# Editing an antibody Fv against a thiol-disulfide isomerase

The site on this Alteromonadaceae thiol-disulfide isomerase mixes charged, aromatic and aliphatic side chains, mostly on helices, with exposed loop backbone. A binder must cover the nonpolar surface while compensating the polar groups for the water they lose.

Target: MKIAFFTGPQCCLCDDADELLRQSSVYEQLQITKHNIRDNTDHYHLYAVRIPVLKREDNGVELGWPFTLDELELFLK

Starting Fv: VH: QITLKESGPTLVKPTQTLTLTCTVSGFSLTEYVVHWIRQPPGKALEWLGVITYTGRTIYNAAFMSRLTITKDNSKNQVVLTMNNMDPVDTATYYCARTDILDSDGEYWGQGTLVTVSS VL: DIQMTQSPSSLSASVGDRVTITCKASQDSGVFLAWYQQKPGKAPKLLIYDASNRFTGVPDRFSGSGYGTDFTFTISSLQPEDIATYFCQQYYDLPYTFGQGTKLEIK

Predicted starting complex, target first:
């Protein structure tokens, strides 16, 4: 499953989201692409105050912080 | 027909708590973030904070000890609460949908002047 | 916090003049800088975003340039309706911060 992970530099919450991703039961099956939103103005305008955001590339559904491990597992189904 | 409108008291005494309500129309609070920004008379704008579509809040550290932003998605309302008001908090308070550039534009309320005076 | 310092604080010019306002960020802000126009008693209006892009409906006489810490806003030919306060805002890092403004008057 392909996941877009929208992040920024020096983002403590992004580190927390990354840790939850690593705890997911399906983590080894994920293809995660990290996007630093400061590198793309279109991403910046969409996500600047919302990071960290996970987006499924198959259906476009987003999961925004805060989320629990349970919410993450549901999102990844 | 996207609108934001601030409402609440225009006069508050020092030490009192200010509560302002931003009523939105033409968009869903489950899809867009809302910022609070204030402007003291004759001075620069100050960003106070934001509430996101998930309900997460981010506050300016200068205000975070006395600032709370909440929302009610079904009532289309975003609420600013600021404790322990002081005369230096006299300002025009704005709510805004201002993610600088989204495809749906930038929108500000007209603002409400709050005077903090004995 | 990133502090934004504008120059000049006030400016008087004639119709048709070229007007230049500068904004200096205390830290690198990339291209994530906006310019606003504010008339008395009104909410700010966005003119320029991402340092150089005109917002929808903004006349061509308004332009911006710069990156990092040094930014410039220009009105190429001043019009009577351009009487306002102009200020920059960085959105590179939270909290978002604003310049103190430049009050523009017509002689």
């Amino acid at each position: 499953m392909k996941i877009a992970f929208f992040t920024g530099p020096q983002c403590c919450l992004c580190d927390d989201a990354d840790e939850l991703l690593r705890q997911s039961s399906v983590y080894e099956q994920l293809q995660i692409t990290k996007h630093n939103i400061r590198d793309n103005t279109d991403h910046y305008h969409l996500y600047a105050v919302r990071i960290p955001v996970l987006k499924r590339e198959d259906n476009g559904v987003e999961l925004g912080w805060p989320f629990t491990l349970d919410e993450l597992e549901l999102f990844l189904k | 027909q996207i609108t934001l409108k601030e409402s609440g008291p225009t006069l508050v005494k020092p030490t009192q708590t200010l509560t302002l309500t931003c009523t939105v129309s033409g968009f869903s609070l489950t899809e867009y973030v809302v910022h609070w920004i204030r402007q003291p008379p004759g001075k620069a704008l100050e960003w106070l904070g934001v509430i996101t579509y998930t309900g997460r809040t981010i506050y300016n550290a200068a205000f975070m000890s006395r600032l709370t932003i909440t929302k009610d998605n079904s009532k289309n309302q975003v609420v600013l609460t600021m404790n322990n008001m002081d005369p230096v908090d006299t300002a025009t308070y704005y709510c805004a949908r201002t993610d600088i550039l989204d495809s749906d534009g930038e929108y500000w309320g007209q603002g409400t002047l709050v005077t903090v005076s004995s | 916090d990133i502090q934004m310092t504008q120059s000049p604080s006030s400016l008087s010019a004639s119709v048709g003049d070229r007007v230049t306002i500068t904004c200096k960020a205390s830290q690198d802000s990339g291209v994530f800088l906006a310019w606003y126009q504010q008339k008395p008693g009104k909410a700010p209006k966005l003119l320029i975003y991402d340092a150089s892009n005109r917002f929808t409906g903004v006349p061509d006489r308004f332009s911006g340039s710069g990156y990092g810490t040094d930014f410039t806003f220009t009105i190429s030919s001043l019009q009577p309706e351009d009487i306002a306060t102009y200020f920059c805002q960085q959105y590179y890092d939270l909290p978002y911060t604003f310049g103190q403004g430049t009050k523009l008057e017509i002689k």

Numbering is sequential along each chain rather than by an antibody scheme, and binder residues are marked heavy or light. All structures and changes in binding described here are computed, not measured.

## 1. Heavy D99N + light Y92D

Heavy D99 grazes target H45 and V49. Light Y92 packs against and hydrogen-bonds to target R38, and its backbone bonds to target R38 and Y44. Compared with the starting design, this candidate shows essentially no change in predicted affinity and is set aside.

Light D92 forms a salt bridge with target R38, but light D93 loses its own, so the two changes may cancel.

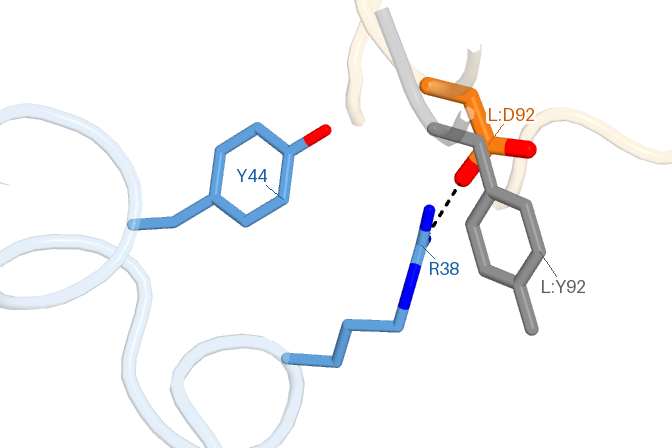
Light Y92D, with the old side chain gray, the new one orange, and target R38 and Y44 blue. Only one of the repeated predictions is pictured each time, with dashes for its possible hydrogen bonds; only those that persist from model to model count as bonds in the text.

## 2. Light D50E + light D93F

Light D50 touches target T41 and hydrogen-bonds to target H45, while light D93 pairs with target R38. Once these edits are introduced, the modelled interaction weakens.

No reliable pose emerges. Phenylalanine cannot form the salt bridge, and the longer glutamate may misplace the hydrogen bond.

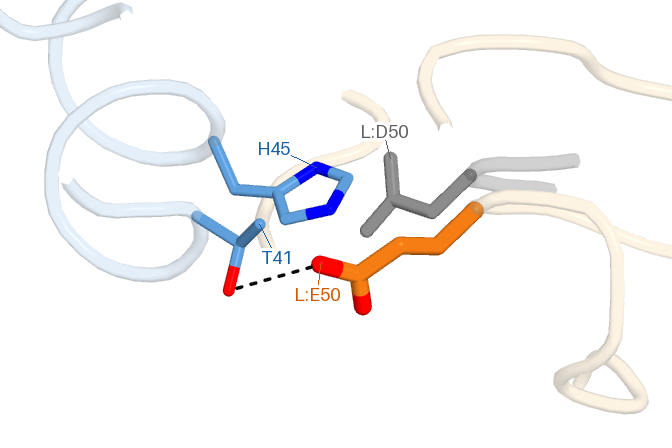
Light D50E beside target T41 and H45.

## 3. Heavy L101I + light F32L

Heavy L101 rests on target H45, and light F32 on target T41 and Y44. With both edits present, the binder's hold is expected to loosen.

The bound geometry is uncertain, but leucine may cover target Y44 less well than an aromatic ring does.

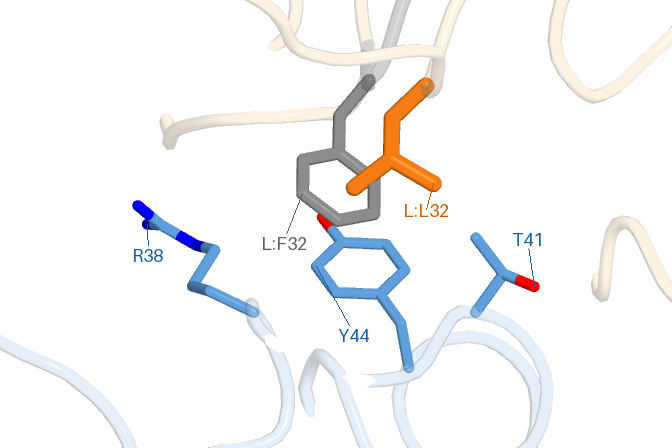
Light F32L with target R38, T41 and Y44.

## 4. Heavy D99T + light V31Q

Both original residues are peripheral: heavy D99 brushes target H45 and V49, and light V31 brushes target T41. Predicted binding holds roughly steady, and the starting design stays.

Light Q31 settles against target T41, while heavy T99 has no lasting contact. These marginal contacts appear to matter little or to offset each other.

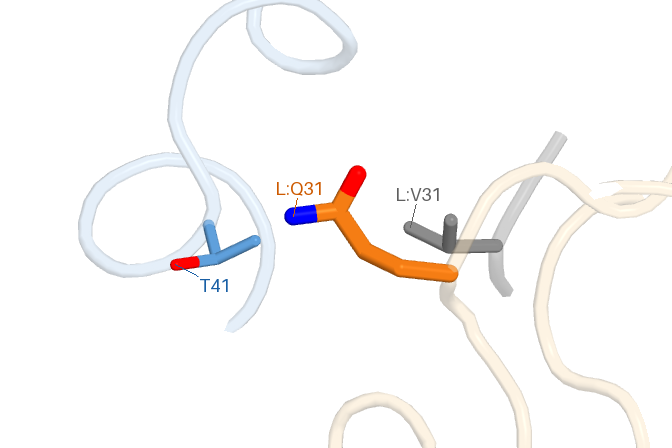
Light V31Q beside target T41.

## 5. Heavy R56I + light D93S

Heavy R56 lies against target L13 and hydrogen-bonds to the backbone of target I51. Light D93 bridges to target R38. Introducing these edits is predicted to lower binding.

The new contacts cannot be assigned. Isoleucine has no side-chain hydrogen-bond donor and serine has no charge, so either edit could be responsible.

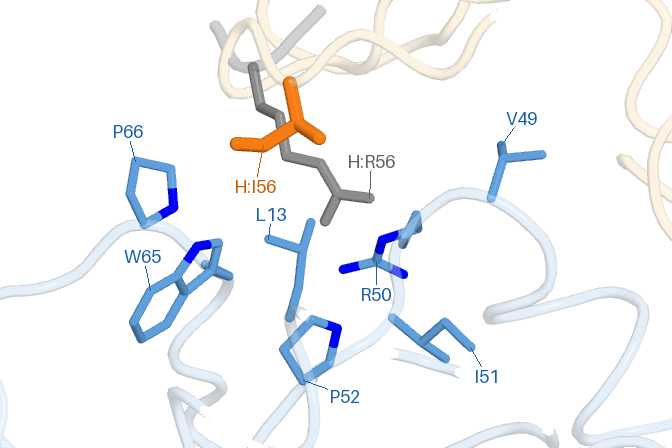
Heavy R56I among target L13, R50, I51, W65 and P66.

## 6. Heavy I58M + light F32I + light D50N

Heavy I58 just reaches target V49, light F32 covers target T41 and Y44, and light D50 hydrogen-bonds to target H45. Against the best design so far, still the start, this candidate shows a loss of predicted affinity.

Its pose is unresolved. Removal of the aromatic ring and of the negative charge are both plausible causes.

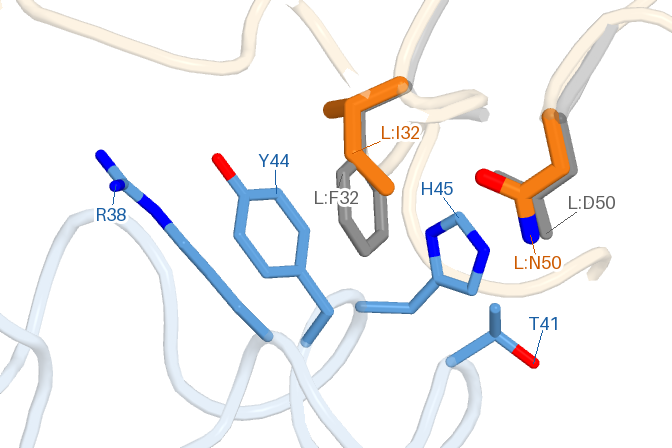
Light F32I + light D50N, laid onto the earlier design's pose, with target R38, T41, Y44 and H45.

## 7. Heavy Y53E + heavy I58L + light Y92D

Each tyrosine packs against and hydrogen-bonds to an arginine: heavy Y53 to target R50, light Y92 to target R38. Heavy I58 skims target V49. Once the edits are introduced, the modelled interaction strengthens greatly, and all three are carried forward.

Heavy E53 and light D92 form salt bridges with those arginines, although light D93 loses its bridge. Heavy L58 packs against target V49, and light Y49 meets target H45. Because light Y92D brings no net gain in candidate 1, the charge pair with target R50 is a likely contributor, though no edit is isolated.

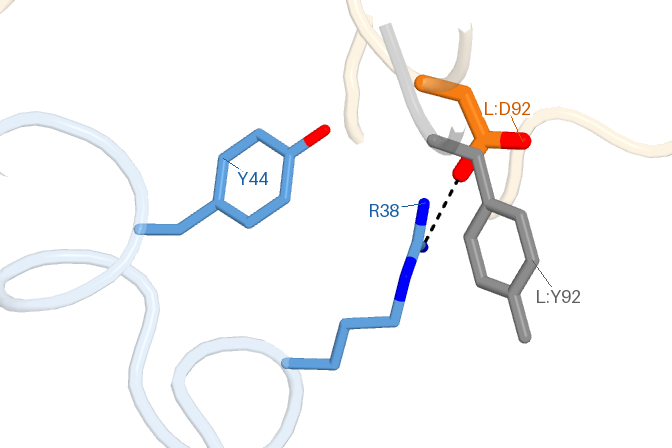
Light Y92D with target R38 and Y44.

## 8. Heavy E53D + heavy I100V + light F32W

Heavy E53 pairs with target R50, heavy I100 touches target H45, and light F32 touches target Y44. With these edits present, the hold is expected to loosen relative to candidate 7.

Heavy D53 and V100 keep those contacts, and light W32 spreads across target R38, T41 and Y44, while light Y49 leaves target H45. The contacts do not clearly explain the loss; the shorter acid or bulkier ring may strain the fit.

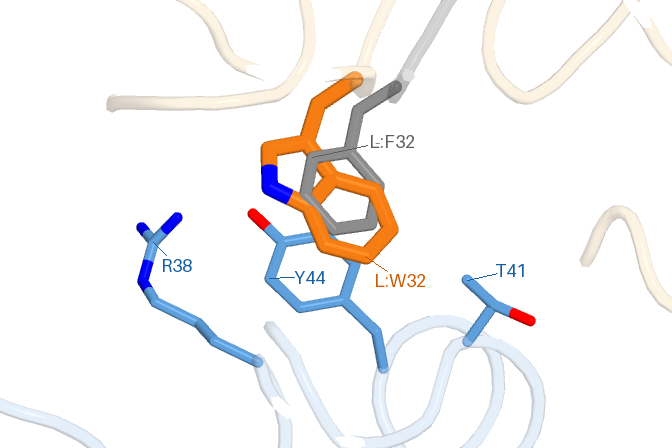
Light F32W with target R38, T41 and Y44.

## 9. Heavy T52S + heavy E53R

Heavy T52 makes only glancing contact with target V49, and heavy E53 bridges to target R50. Predicted binding deteriorates sharply versus the best design so far.

No dependable structure results. Arginine puts a positive charge where an acid faced target R50, so repulsion is the likely cause.

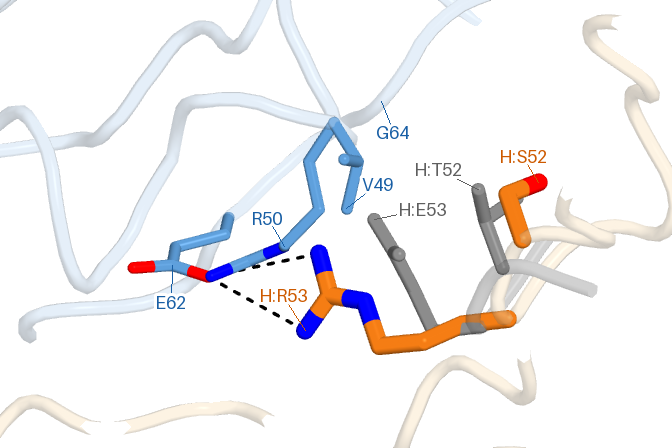
Heavy T52S + heavy E53R near target V49, R50, E62 and G64.

## 10. Heavy L58F + heavy L101I

Heavy L58 sits against target V49, and heavy L101 against target H45 and L46. Introducing these edits leaves predicted binding about the same, and candidate 7 stays.

Heavy F58 still covers target V49, heavy I101 keeps only target L46, and neighbouring contacts rearrange. Both positions seem to tolerate another hydrophobic shape, which casts suspicion on light F32L in candidate 3.

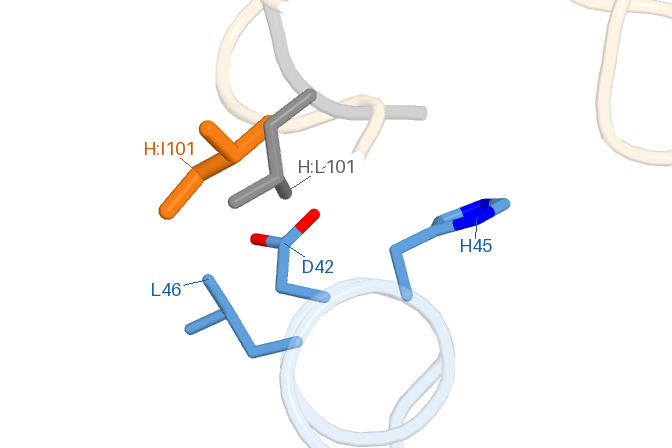
Heavy L101I with target D42, H45 and L46.

## 11. Heavy E53Y + light D50N

Heavy E53 pairs with target R50, while light D50 touches target T41 and hydrogen-bonds to target H45. Compared with the best design so far, this candidate shows a large loss of computed affinity.

Its placement is uncertain. Both edits remove a negative charge, probably weakening attraction to the target's arginine and histidine.

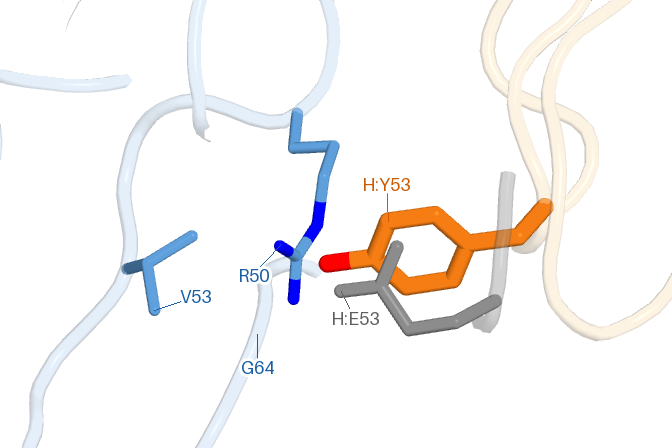
Heavy E53Y near target R50, V53 and G64.

## 12. Heavy E53Y + light D92Y

Heavy E53 and light D92, which bridge to target R50 and R38 respectively, return to tyrosine. Once they do, the modelled interaction weakens greatly.

The tyrosines regain their hydrogen bonds and light D93 its salt bridge, apparently without compensating. Only heavy I58L now differs from the start, so the gain in candidate 7 depends on one or both acids.

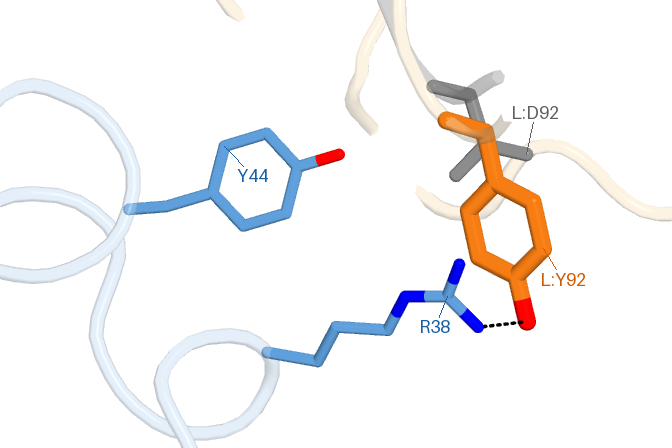
Light D92Y with target R38 and Y44.

## 13. Heavy I100V + light G30D

Heavy I100 rests on target H45, and light G30 has no persistent target contact. With both edits present, the hold is expected to tighten, and this candidate becomes the best design so far.

Heavy V100 keeps its contact. Light D30 forms a salt bridge with target R38, which also gains packing from light F32 but loses its bond to the light D92 backbone. The added charge pair is the likelier source of the gain.

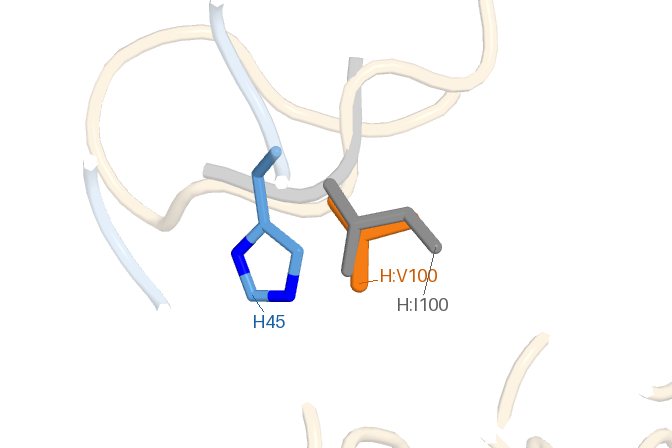
Heavy I100V beside target H45.

## 14. Heavy L101F + light Y49L + light D50G

All three original residues meet target H45: heavy L101 and light Y49, a framework residue, by packing, and light D50 by a hydrogen bond. Predicted binding deteriorates steeply versus candidate 13.

Light L49 stays on target H45, but heavy F101 shifts to target D42 and L46, and light G50 merely grazes target T41. Stripping partners from the histidine probably explains the loss.

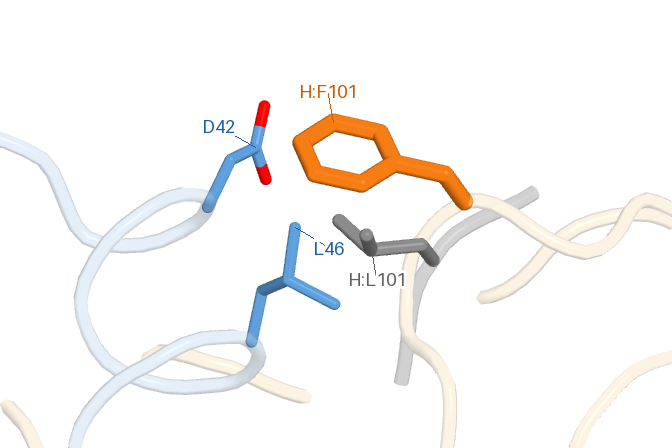
Heavy L101F with target D42 and L46, the old binder laid onto the new pose.

## 15. Light D30E + light Y91H

Light D30 pairs with target R38. Light Y91 packs against target Y44 and hydrogen-bonds to it through its own backbone. Introducing these edits is predicted to lower binding.

Both replacements retain those contacts, while light Y49 leaves target H45 and heavy L101 reaches target D42. The contacts offer no clear explanation.

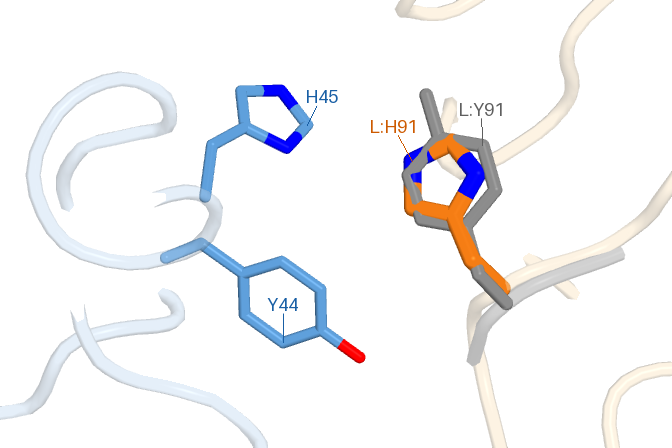
Light Y91H with target Y44 and H45.

## 16. Heavy T52V + light S52T

Heavy T52 scarcely reaches target V49, and light S52 has no stable contact. Compared with candidate 13, this binder shows a gain in predicted affinity, and both edits are kept.

Heavy V52 packs against target V49 and R50, and heavy R56 trades a bond to the backbone of target V49 for one to that of target W65. Light T52 remains unengaged, so the gain probably comes from heavy V52 offering a methyl in place of a hydroxyl to nonpolar surface.

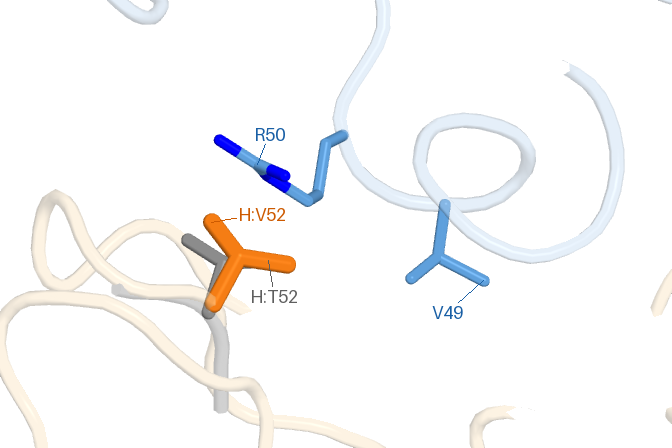
Heavy T52V beside target V49 and R50.

## The final design and what the target favors

Candidate 16 is the best overall, with far better predicted binding than the start and a confidently modelled interface. It carries heavy T52V + Y53E + I58L + I100V and light G30D + S52T + Y92D.

Final Fv: VH: QITLKESGPTLVKPTQTLTLTCTVSGFSLTEYVVHWIRQPPGKALEWLGVIVETGRTLYNAAFMSRLTITKDNSKNQVVLTMNNMDPVDTATYYCARTDVLDSDGEYWGQGTLVTVSS VL: DIQMTQSPSSLSASVGDRVTITCKASQDSDVFLAWYQQKPGKAPKLLIYDATNRFTGVPDRFSGSGYGTDFTFTISSLQPEDIATYFCQQYDDLPYTFGQGTKLEIK

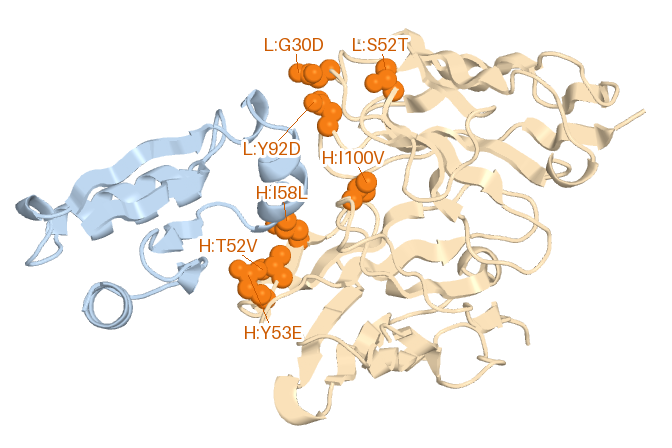
The final complex, with the target pale blue, the binder pale orange, and side chains that differ from the start as orange spheres.

The predictions favor acids facing both arginines: glutamate at heavy 53 for target R50, and aspartates at light 30 and 92 for target R38. They also favor nonpolar cover for target V49, supplied by heavy V33, V50, V52 and L58.

Several original contacts appear worth keeping. Aromatic light F32 and Y91 pack against target Y44. Light D50 hydrogen-bonds to target H45, with light Y49 and heavy L101 packing alongside. Heavy T54 and R56 provide hydrogen bonds to exposed target backbone.

Because every candidate combines edits, preferences at single positions remain inferences. The predictions argue most strongly against a positive charge at heavy 53, tyrosines in place of the acids facing the arginines, and dismantling the contacts around target H45. Even edits that preserve charge warrant caution, since every candidate that exchanges aspartate and glutamate is predicted to bind less well.